# Single-residue replacements in a nanobody designed against a bromodomain-containing protein

The target is a bromodomain-containing protein from Bilateria.

Target sequence, possibly one domain of the protein: GSVQKHSKEKDTMLSTNTEHNSSAVELYCICRTPYDDSKFYIACDQCQDWFHGSCVGISKCEAEQLDTYSCPSCKQTSSRSSGNQNKLLTDEQWIEVHKVIRLLKVHKNAWPFLQPVDAAQVPDYYKIIKEPMDMTTIEEKTCSRKYETLNDFVKDVMQIFDNCRYYNARNTTFYKCADILEIYFVNKLKTLRSKLNDM

Starting nanobody, numbered sequentially rather than by an antibody scheme: QVQLVESGGGLVQAGGSLRLSCAASGFTSSNNAIWWYRQAPGKEREWVAAIYLGDSFTWYADSVKGRFTISRDNAKNTVYLQMNSLKPEDTAVYYCNVIPPMGRFGEERYWGQGTQVTVSA

Here is the predicted structure of the unmutated complex.
């Protein structure tokens, strides 16, 4: 039978009663967009701004395990003279990233996300979803080294889940698949980050 | 417009085999999956197996892994469930199901009428 899984609550301490799509609405994240309650945000402890997990390359589960968080801009400023910076991955390291997308694709809840959404079956999808993404596209980009950083890869994976939850109603199988897969991905990403640091 | 017709059920002795068919019409997308469920008397309907129509990835419930195989006919809109090493516990009405494409306002599942499988001791 179908597995029902409760999604984790957003960490939205700052965002109660946040307005959307007004001319005076407050903008967030490096992408400078209004608050969107379908997306996961993490607050920077230094600048107090809110950032999409996908834009800064952090999953919800990773964020929940942090004592403190510094956004890329604040981290770069703080780590200035010590040279502590993210580096491009080697080919060997990208092979490890590829294993993660392979694990996602074989997961039983991955079926909605394996290929691009078929516009013939979902006529309004591409009118509503402006940044479509799917696991075949991600695997192709990983294999052809189109990602510059690990965070770019993470952004694309999270985009799949964000798109799904934005387009589909909360009580649908599709929404549940996104929630389940995000938890699974977070666990695999934690292992991957650790492995890449040891390489 | 989507229609699903199951067939191939019957009476079989424990240890025997059956092959169920799910014929689908009004449904042409490779972006979807076909699911097998079963419902024994007095029990809730439970998931058994699934196949993704794009790349033919397959998934199985733990209770049937190694005994059941789901497949499809590339030339037809038909999905098969090959059931080997059948046990009395496999006795149930078997249903195939497809989930409609993504929808903003919820989903409506498409079910077949079911086919009875009875496994005698």
């Amino acid at each position: 039978g179908s597995v029902q899984k409760h999604s984790k609550e957003k960490d939205t301490m700052l965002s109660t009663n946040t307005e959307h799509n007004s001319s005076a609405v407050e903008l967030y994240c490096i992408c400078r967009t209004p608050y969107d309650d379908s997306k996961f945000y993490i607050a920077c402890d230094q600048c107090q701004d809110w950032f999409h997990g996908s834009c800064v390359g952090i999953s919800k589960c990773e964020a929940e395990q942090l004592d403190t968080y510094s956004c890329p801009s604040c981290k770069q400023t703080s780590s200035r003279s010590s040279g502590n910076q993210n580096k491009l991955l080697t080919d060997e390291q990208w092979i490890e990233v590829h294993k993660v997308i392979r694990l996602l694709k074989v997961h039983k809840n991955a079926w909605p996300f394996l290929q691009p959404v078929d516009a013939a079956q979902v006529p309004d999808y591409y009118k509503i979803i402006k940044e479509p993404m799917d696991m075949t596209t991600i695997e192709e980009k990983t294999c052809s080294r189109k990602y510059e950083t690990l965070n770019d890869f993470v952004k694309d994976v999270m985009q799949i889940f964000d798109n799904c939850r934005y387009y589909n109603a909360r009580n649908t199988t599709f929404y549940k698949c996104a929630d389940i897969l995000e938890i699974y991905f977070v666990n695999k990403l934690k292992t991957l980050r650790s492995k890449l640091n040891d390489m | 417009q989507v229609q699903l017709v199951e067939s191939g059920g019957g009476l079989v002795q424990a240890g025997g085999s059956l092959r169920l068919s799910c014929a689908a019409s009004g449904f042409t997308s490779s972006n979807n999956a076909i699911w097998w469920y079963r419902q024994a008397p007095g029990k809730e309907r439970e998931w058994v197996a699934a196949i993704y129509l794009g790349d033919s990835f397959t998934w199985y419930a733990d209770s049937v892994k190694g005994r059941f195989t789901i497949s499809r006919d590339n030339a037809k809109n038909t999905v098969y469930l090959q059931m080997n090493s059948l046990k009395p516990e496999d006795t149930a009405v078997y249903y195939c199901n497809v989930i409609p494409p993504m929808g903003r306002f919820g989903e409506e599942r498409y079910w077949g009428q079911g086919t009875q499988v009875t496994v005698s001791a």

All structures and effects on binding described here come from computation, not from experiment.

Round 1. The replacement P100→L alters a proline in the binder's CDR3 that only grazes target F174. It is predicted to be a large improvement, and the variant becomes the baseline. The leucine itself makes just marginal contact with target Q121 and F174, but its surroundings change. Binder N32 gains a hydrogen bond to target Q121, and binder W35 and P101 settle against target K108 and V122, respectively, while binder M102 leaves target V117, Y167 and N168. Lifting proline's backbone constraint probably lets the loop, and the nanobody with it, seat more favorably.

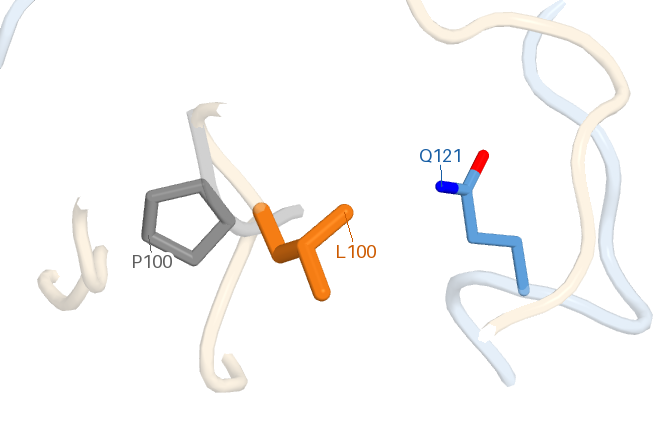
P100→L near target Q121, with the old binder laid onto the new pose, the old side chain in gray, the new one in orange and the target in blue. These views use one predicted model apiece and draw its polar contacts as dashes; the description keeps to bonds found in a majority of the models.

Round 2. R104→F replaces a CDR3 arginine that lies against target I128, Y166 and Y167, hydrogen-bonds to the Y166 backbone, and bonds to Y167 through its own backbone. With this replacement, predicted binding weakens sharply. Phenylalanine still meets target I128 and Y167 but forms neither bond. Binder G103 and R109 gain hydrogen bonds to target Y167 and T173, respectively, while binder W35, Y52 and F57 lose some packing. The site appears to need polar anchoring as well as nonpolar contact.

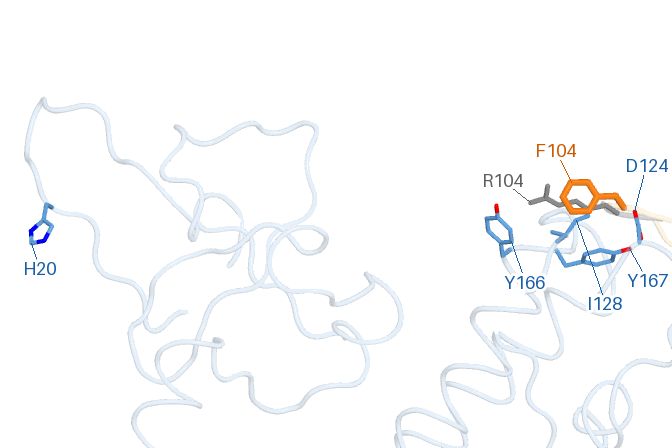
R104→F with target H20, D124, I128, Y166 and Y167.

Round 3. R104→T puts a short polar residue in place of the same arginine, which spans target I128, Y166 and Y167. For this binder, the replacement is predicted to hinder binding severely. Threonine touches only target Y167. Binder N31 gains packing and a hydrogen bond with target Q115, but binder F57 comes away from target K105 and L114. Polarity alone seems insufficient without arginine's reach.

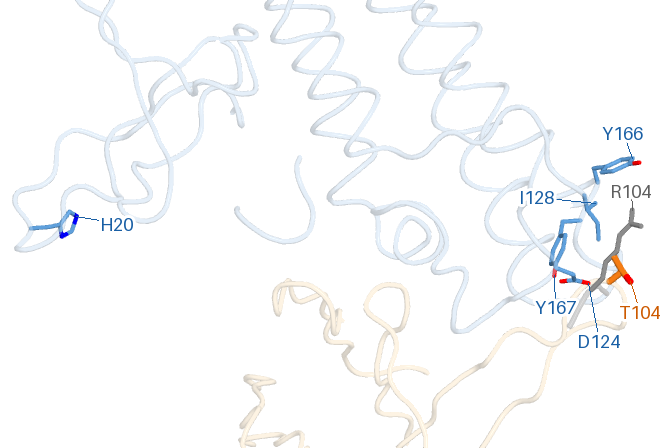
R104→T with target H20, D124, I128, Y166 and Y167.

Round 4. T58→I changes a CDR2 threonine that has no persistent contact with the target. With it, the modelled complex seems about as tightly bound, and the baseline keeps threonine. Isoleucine does not engage the target either, which probably explains why the added hydrophobicity brings no benefit.

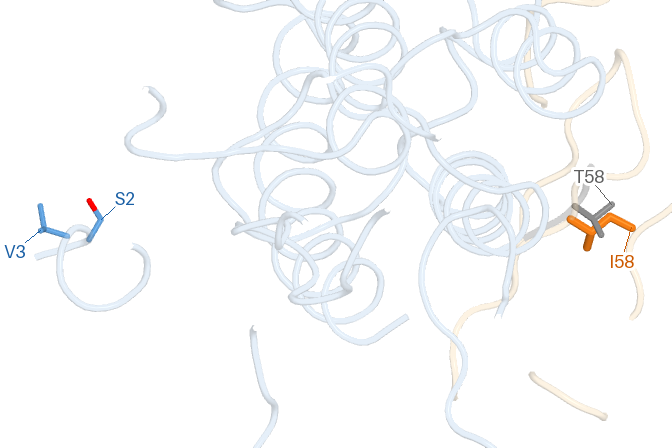
T58→I with target S2 and V3.

Round 5. Here I99→P is examined, at a CDR3 isoleucine resting against target W111, T173 and F174. Predicted binding is greatly diminished by it. The variant cannot be placed reliably on the target, so its contacts are unknown. Proline lacks a backbone NH and restricts the chain, so it may distort the base of CDR3 while also removing a well-fitted side chain.

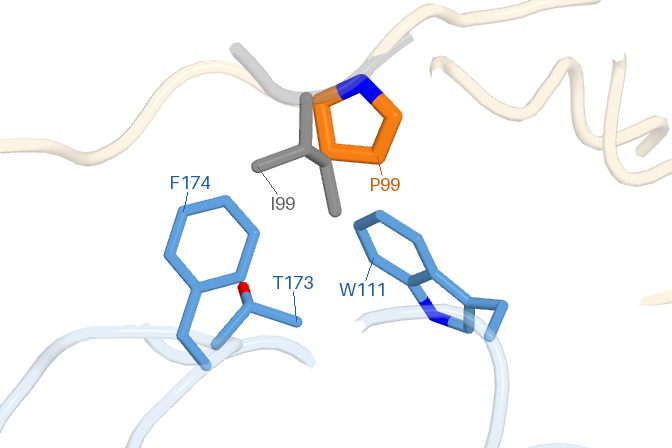
I99→P laid onto the earlier design's pose, with target W111, T173 and F174.

Round 6. R109→E reverses the charge of a CDR3 residue that only brushes target T173. If it is made, binding is predicted to be better, and it joins P100→L in the baseline. The glutamate has no lasting contact with the target, so direct contacts do not explain the gain. Longer-range electrostatics or a shift in the loop's preferred shape could contribute.

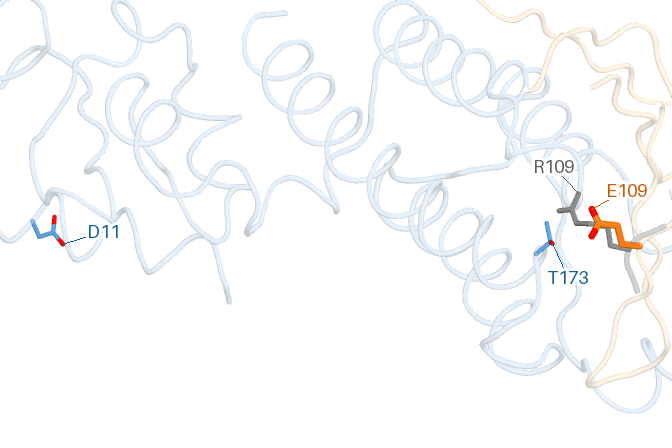
R109→E with target D11 and T173.

Round 7. R104→F is now made on the updated baseline, where the arginine contacts target I128 and Y167 and retains its hydrogen bonds with Y166 and Y167. It is predicted to be a major setback. No dependable binding pose emerges this time. As in round 2, an aromatic ring seems a poor substitute for a side chain that can donate a hydrogen bond to the target backbone.

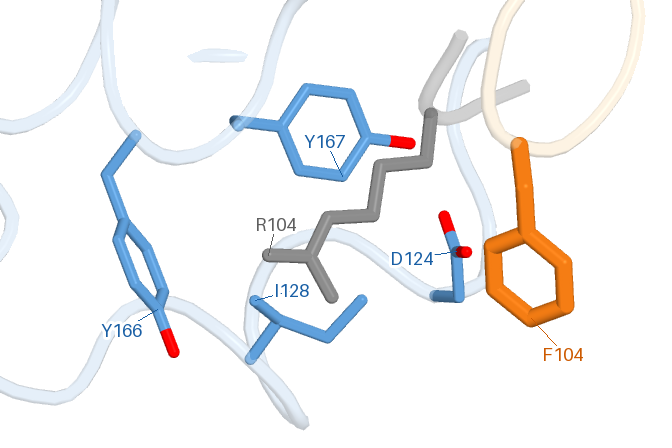
R104→F laid onto the earlier design's pose, with target D124, I128, Y166 and Y167.

Round 8. R104→K preserves the positive charge and much of the length of the arginine that engages target I128, Y166 and Y167. With lysine, predicted binding weakens, though less than with phenylalanine. Packing against target I128 and Y167 survives, but the hydrogen bonds do not. A long cationic side chain apparently does part of the job, and the rest may depend on arginine's planar guanidinium group.

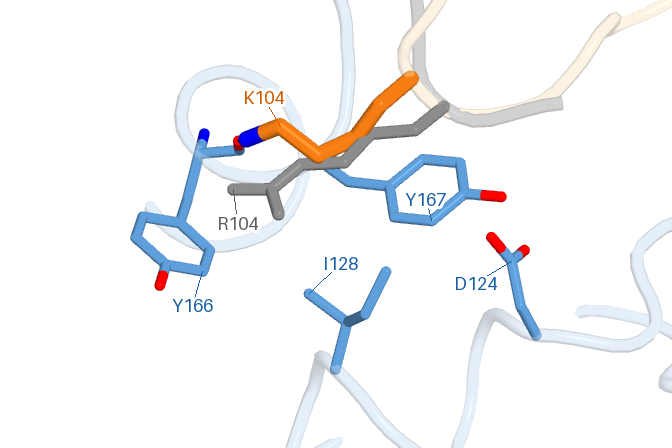
R104→K with target D124, I128, Y166 and Y167.

Round 9. A33→M enlarges a CDR1 alanine that sits against target W111. For this binder, the replacement is expected to hinder binding. Methionine still touches the tryptophan, but binder W47 loses target K108, binder I99 loses target F174, and binder W59 gives up its hydrogen bond to the backbone of target H107. The longer side chain probably acts as a wedge, holding neighboring surfaces apart.

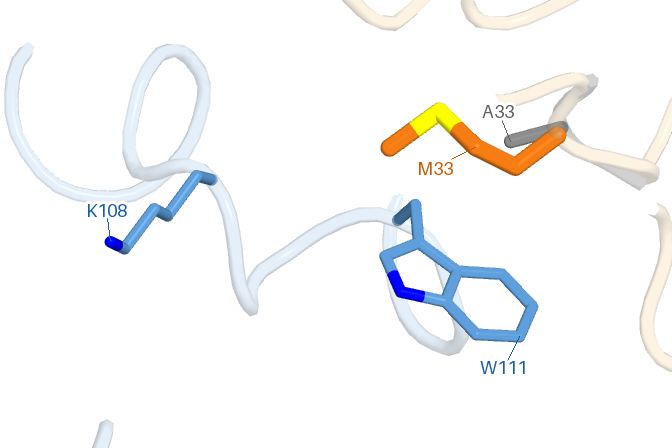
A33→M with target K108 and W111.

Round 10. F57→L trims a CDR2 phenylalanine that covers target K105, V106 and L114. With leucine, the modelled complex seems roughly as tightly bound, and the baseline keeps phenylalanine. Leucine reaches only target V106. Binder S29 loses its bond to target D118 and its packing with target Q121, and binder W59 loses its bond to target H107, while binder R104 gains packing with target Y166. A medium-sized hydrophobic residue appears adequate here, and the lost contacts seem either dispensable or offset.

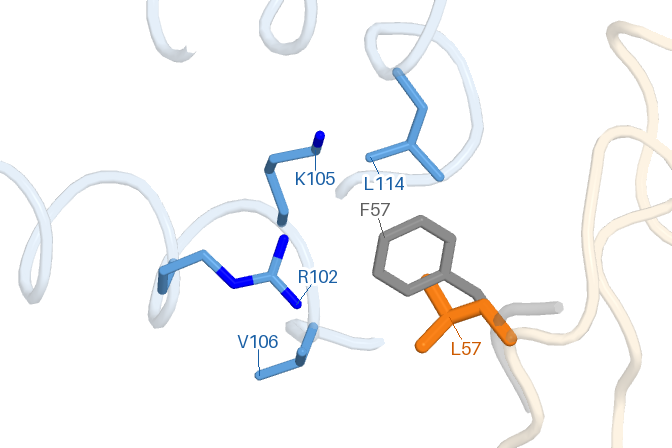
F57→L with target R102, K105, V106 and L114.

Round 11. Here E107→F is examined, at a CDR3 glutamate that lies along target T172, T173 and F174 and hydrogen-bonds to both the backbone and the side chain of T173. Computed binding is strongly diminished by it. The variant has no trustworthy pose from which to read contacts. A carboxylate can accept hydrogen bonds from a backbone NH and a threonine hydroxyl at once, and phenylalanine's inability to do so is a likely cause.

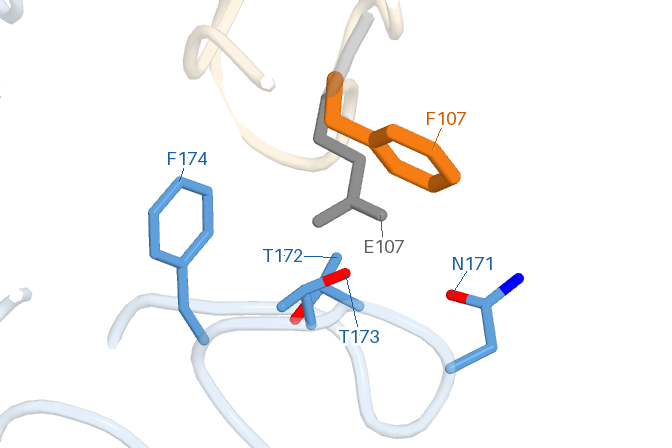
E107→F laid onto the earlier design's pose, with target N171, T172, T173 and F174.

Round 12. E107→L substitutes a nonpolar residue of similar size for the glutamate bonded to target T173. If it is made, binding is expected to be far poorer. Again the binder's placement is uncertain. Since leucine and phenylalanine both fare badly, the missing carboxylate is a more plausible explanation than excess bulk.

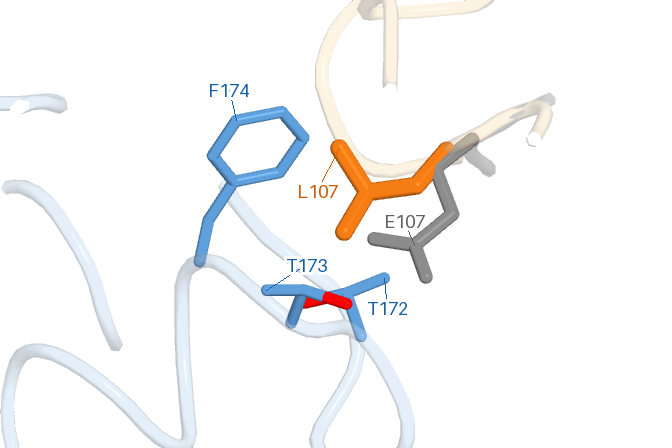
E107→L laid onto the earlier design's pose, with target T172, T173 and F174.

Round 13. I99→L exchanges the CDR3 isoleucine, which in this baseline touches target T173 and F174, for its isomer. It is predicted to be a large setback. Leucine keeps both contacts and adds target W111, so the contacts alone do not account for the result. Together with round 5, this suggests that isoleucine's β-branched shape matters, perhaps by supporting the conformation at the base of the loop.

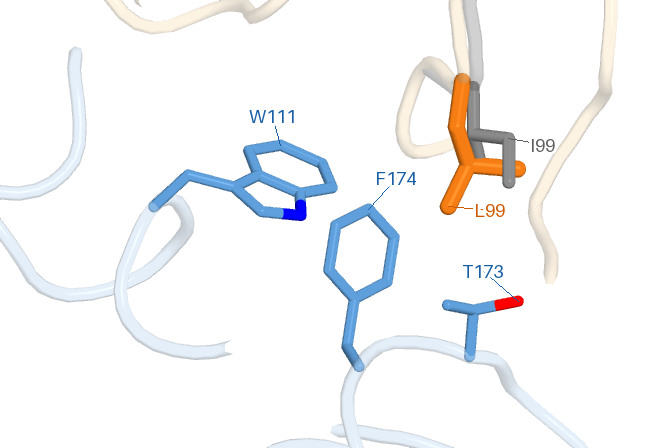
I99→L with target W111, T173 and F174.

Round 14. G103→K adds a long, charged side chain to a CDR3 glycine that just skims target Y167. With it, modelled binding weakens greatly. Lysine makes the same faint contact, while binder S29, in CDR1, loses its hydrogen bonds to target D118 and Q121 and its packing with Q121. Glycine may allow a backbone turn that other residues disfavor, so that replacing it shifts the nanobody on the target.

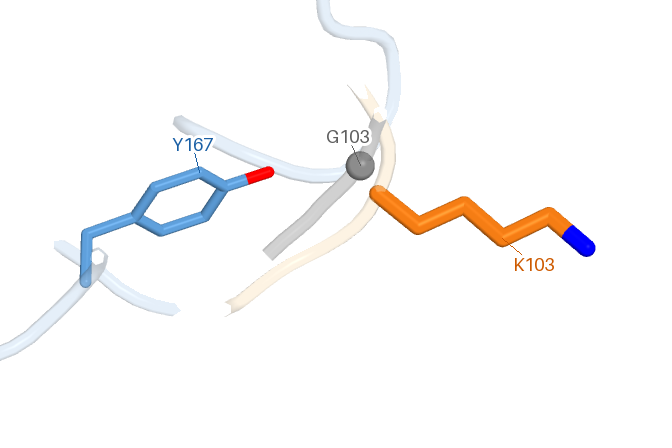
G103→K with target Y167.

Round 15. Y52→K replaces a CDR2 tyrosine that leans on target L114 and Q115. For this binder, the change is predicted to hinder binding severely. Lysine keeps contact with target L114 and hydrogen-bonds to the backbone of target W111, and binder D55 gains a bond to target Q115. These new bonds apparently cannot make up for losing the ring's broad packing surface, or for the cost of partly burying a charge beside a leucine.

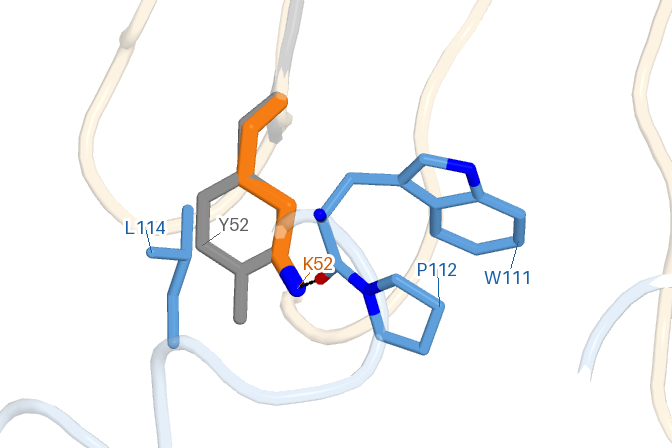
Y52→K with target W111, P112 and L114, the old binder laid onto the new pose.

Round 16. F57→G removes the CDR2 side chain that rests on target K105, V106 and L114. With glycine, the modelled complex seems more loosely bound. The position no longer engages the target. Binder D55 and R104 gain hydrogen bonds to target Q115 and the target Y167 backbone, respectively, while binder S29 loses its bond to target D118 and binder F105 leaves target A169. Given that leucine is tolerated, the position probably needs some hydrophobic bulk, though not necessarily a ring.

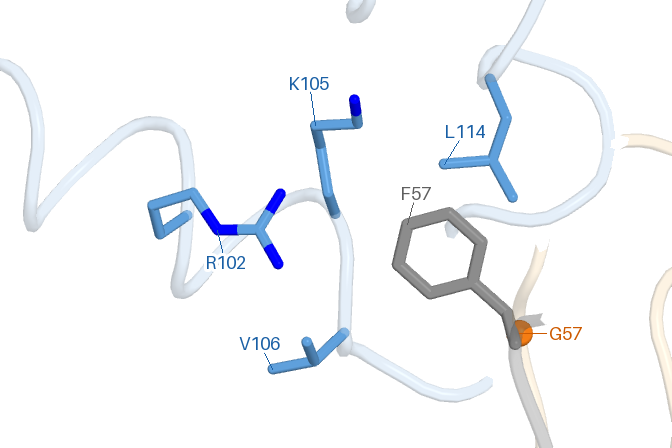
F57→G with target R102, K105, V106 and L114.

Round 17. Here A33→L is examined, placing a branched side chain where the CDR1 alanine meets target W111. Predicted binding is greatly diminished by it. Leucine maintains that contact, and binder R104 gains a bond to the backbone of target Y167, but binder W47, W59 and I99 lose the same contacts as in round 9. The space beside the tryptophan seems to suit only a small residue, and leucine may be harder to accommodate than the more flexible methionine.

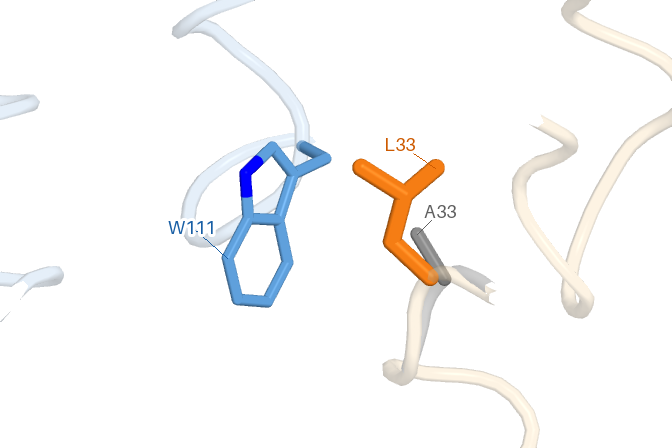
A33→L with target W111.

Round 18. G103→W installs a bulky aromatic residue at the CDR3 glycine that lightly touches target Y167. If it is made, binding is predicted to be much poorer. Despite its size, tryptophan only grazes target Y167 and N168, and binder S29 again parts from target D118 and Q121. Such similar results from lysine and tryptophan support the inference that the loop depends on glycine's backbone freedom or small size.

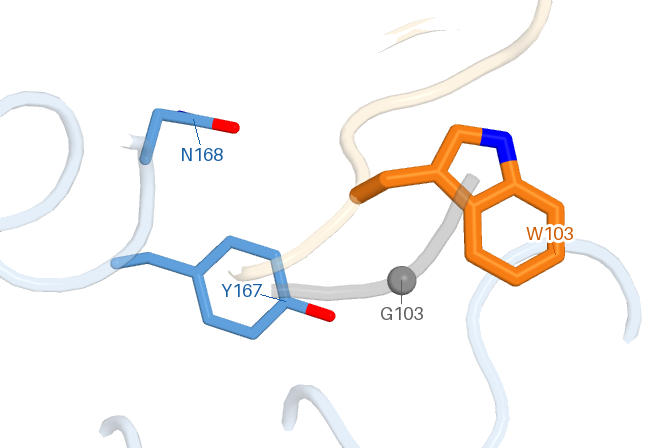
G103→W with target Y167 and N168.

The best design overall carries P100→L and R109→E. It is predicted to bind far better than the starting nanobody, and its interface is modelled with confidence.

Final sequence: QVQLVESGGGLVQAGGSLRLSCAASGFTSSNNAIWWYRQAPGKEREWVAAIYLGDSFTWYADSVKGRFTISRDNAKNTVYLQMNSLKPEDTAVYYCNVILPMGRFGEEEYWGQGTQVTVSA

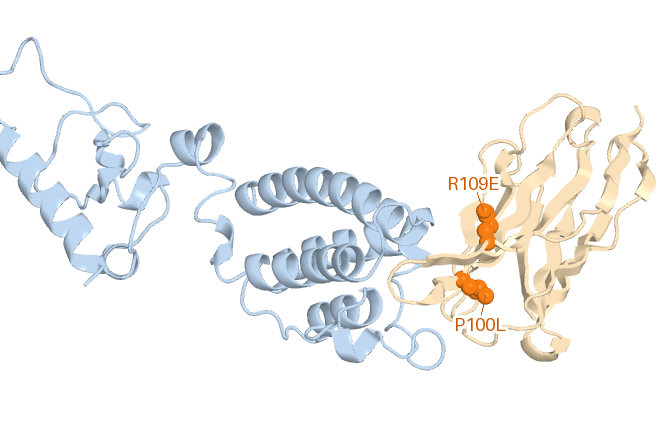
The whole final complex, with the target in pale blue, the binder in pale orange and the side chains that differ from the start as orange spheres.

The predictions favor a binder that combines packing around target W111, L114 and F174 with polar anchors in CDR3. Those anchors are arginine at binder position 104, which lies on target I128 and Y167 and bonds to the Y166 backbone, and glutamate at binder position 107, which bonds to target T173. For packing, the favored binder residues are a small alanine at 33, tyrosine at 52, phenylalanine or leucine at 57, and isoleucine at 99. Binder W35, W47 and W59 gather around target K108, and binder S29, N31 and N32 bond to the target loop from P116 to Q121, although none of these is tested by replacement.

Binder positions with little direct contact also matter: the predictions prefer leucine to proline at 100, glycine to lysine or tryptophan at 103, and glutamate to arginine at 109. They disfavor added bulk at 33, lysine at 52, loss of the side chain at 57, proline at 99 and nonpolar residues at either anchor. Even conservative exchanges, leucine at 99 or lysine at 104, are expected to weaken binding.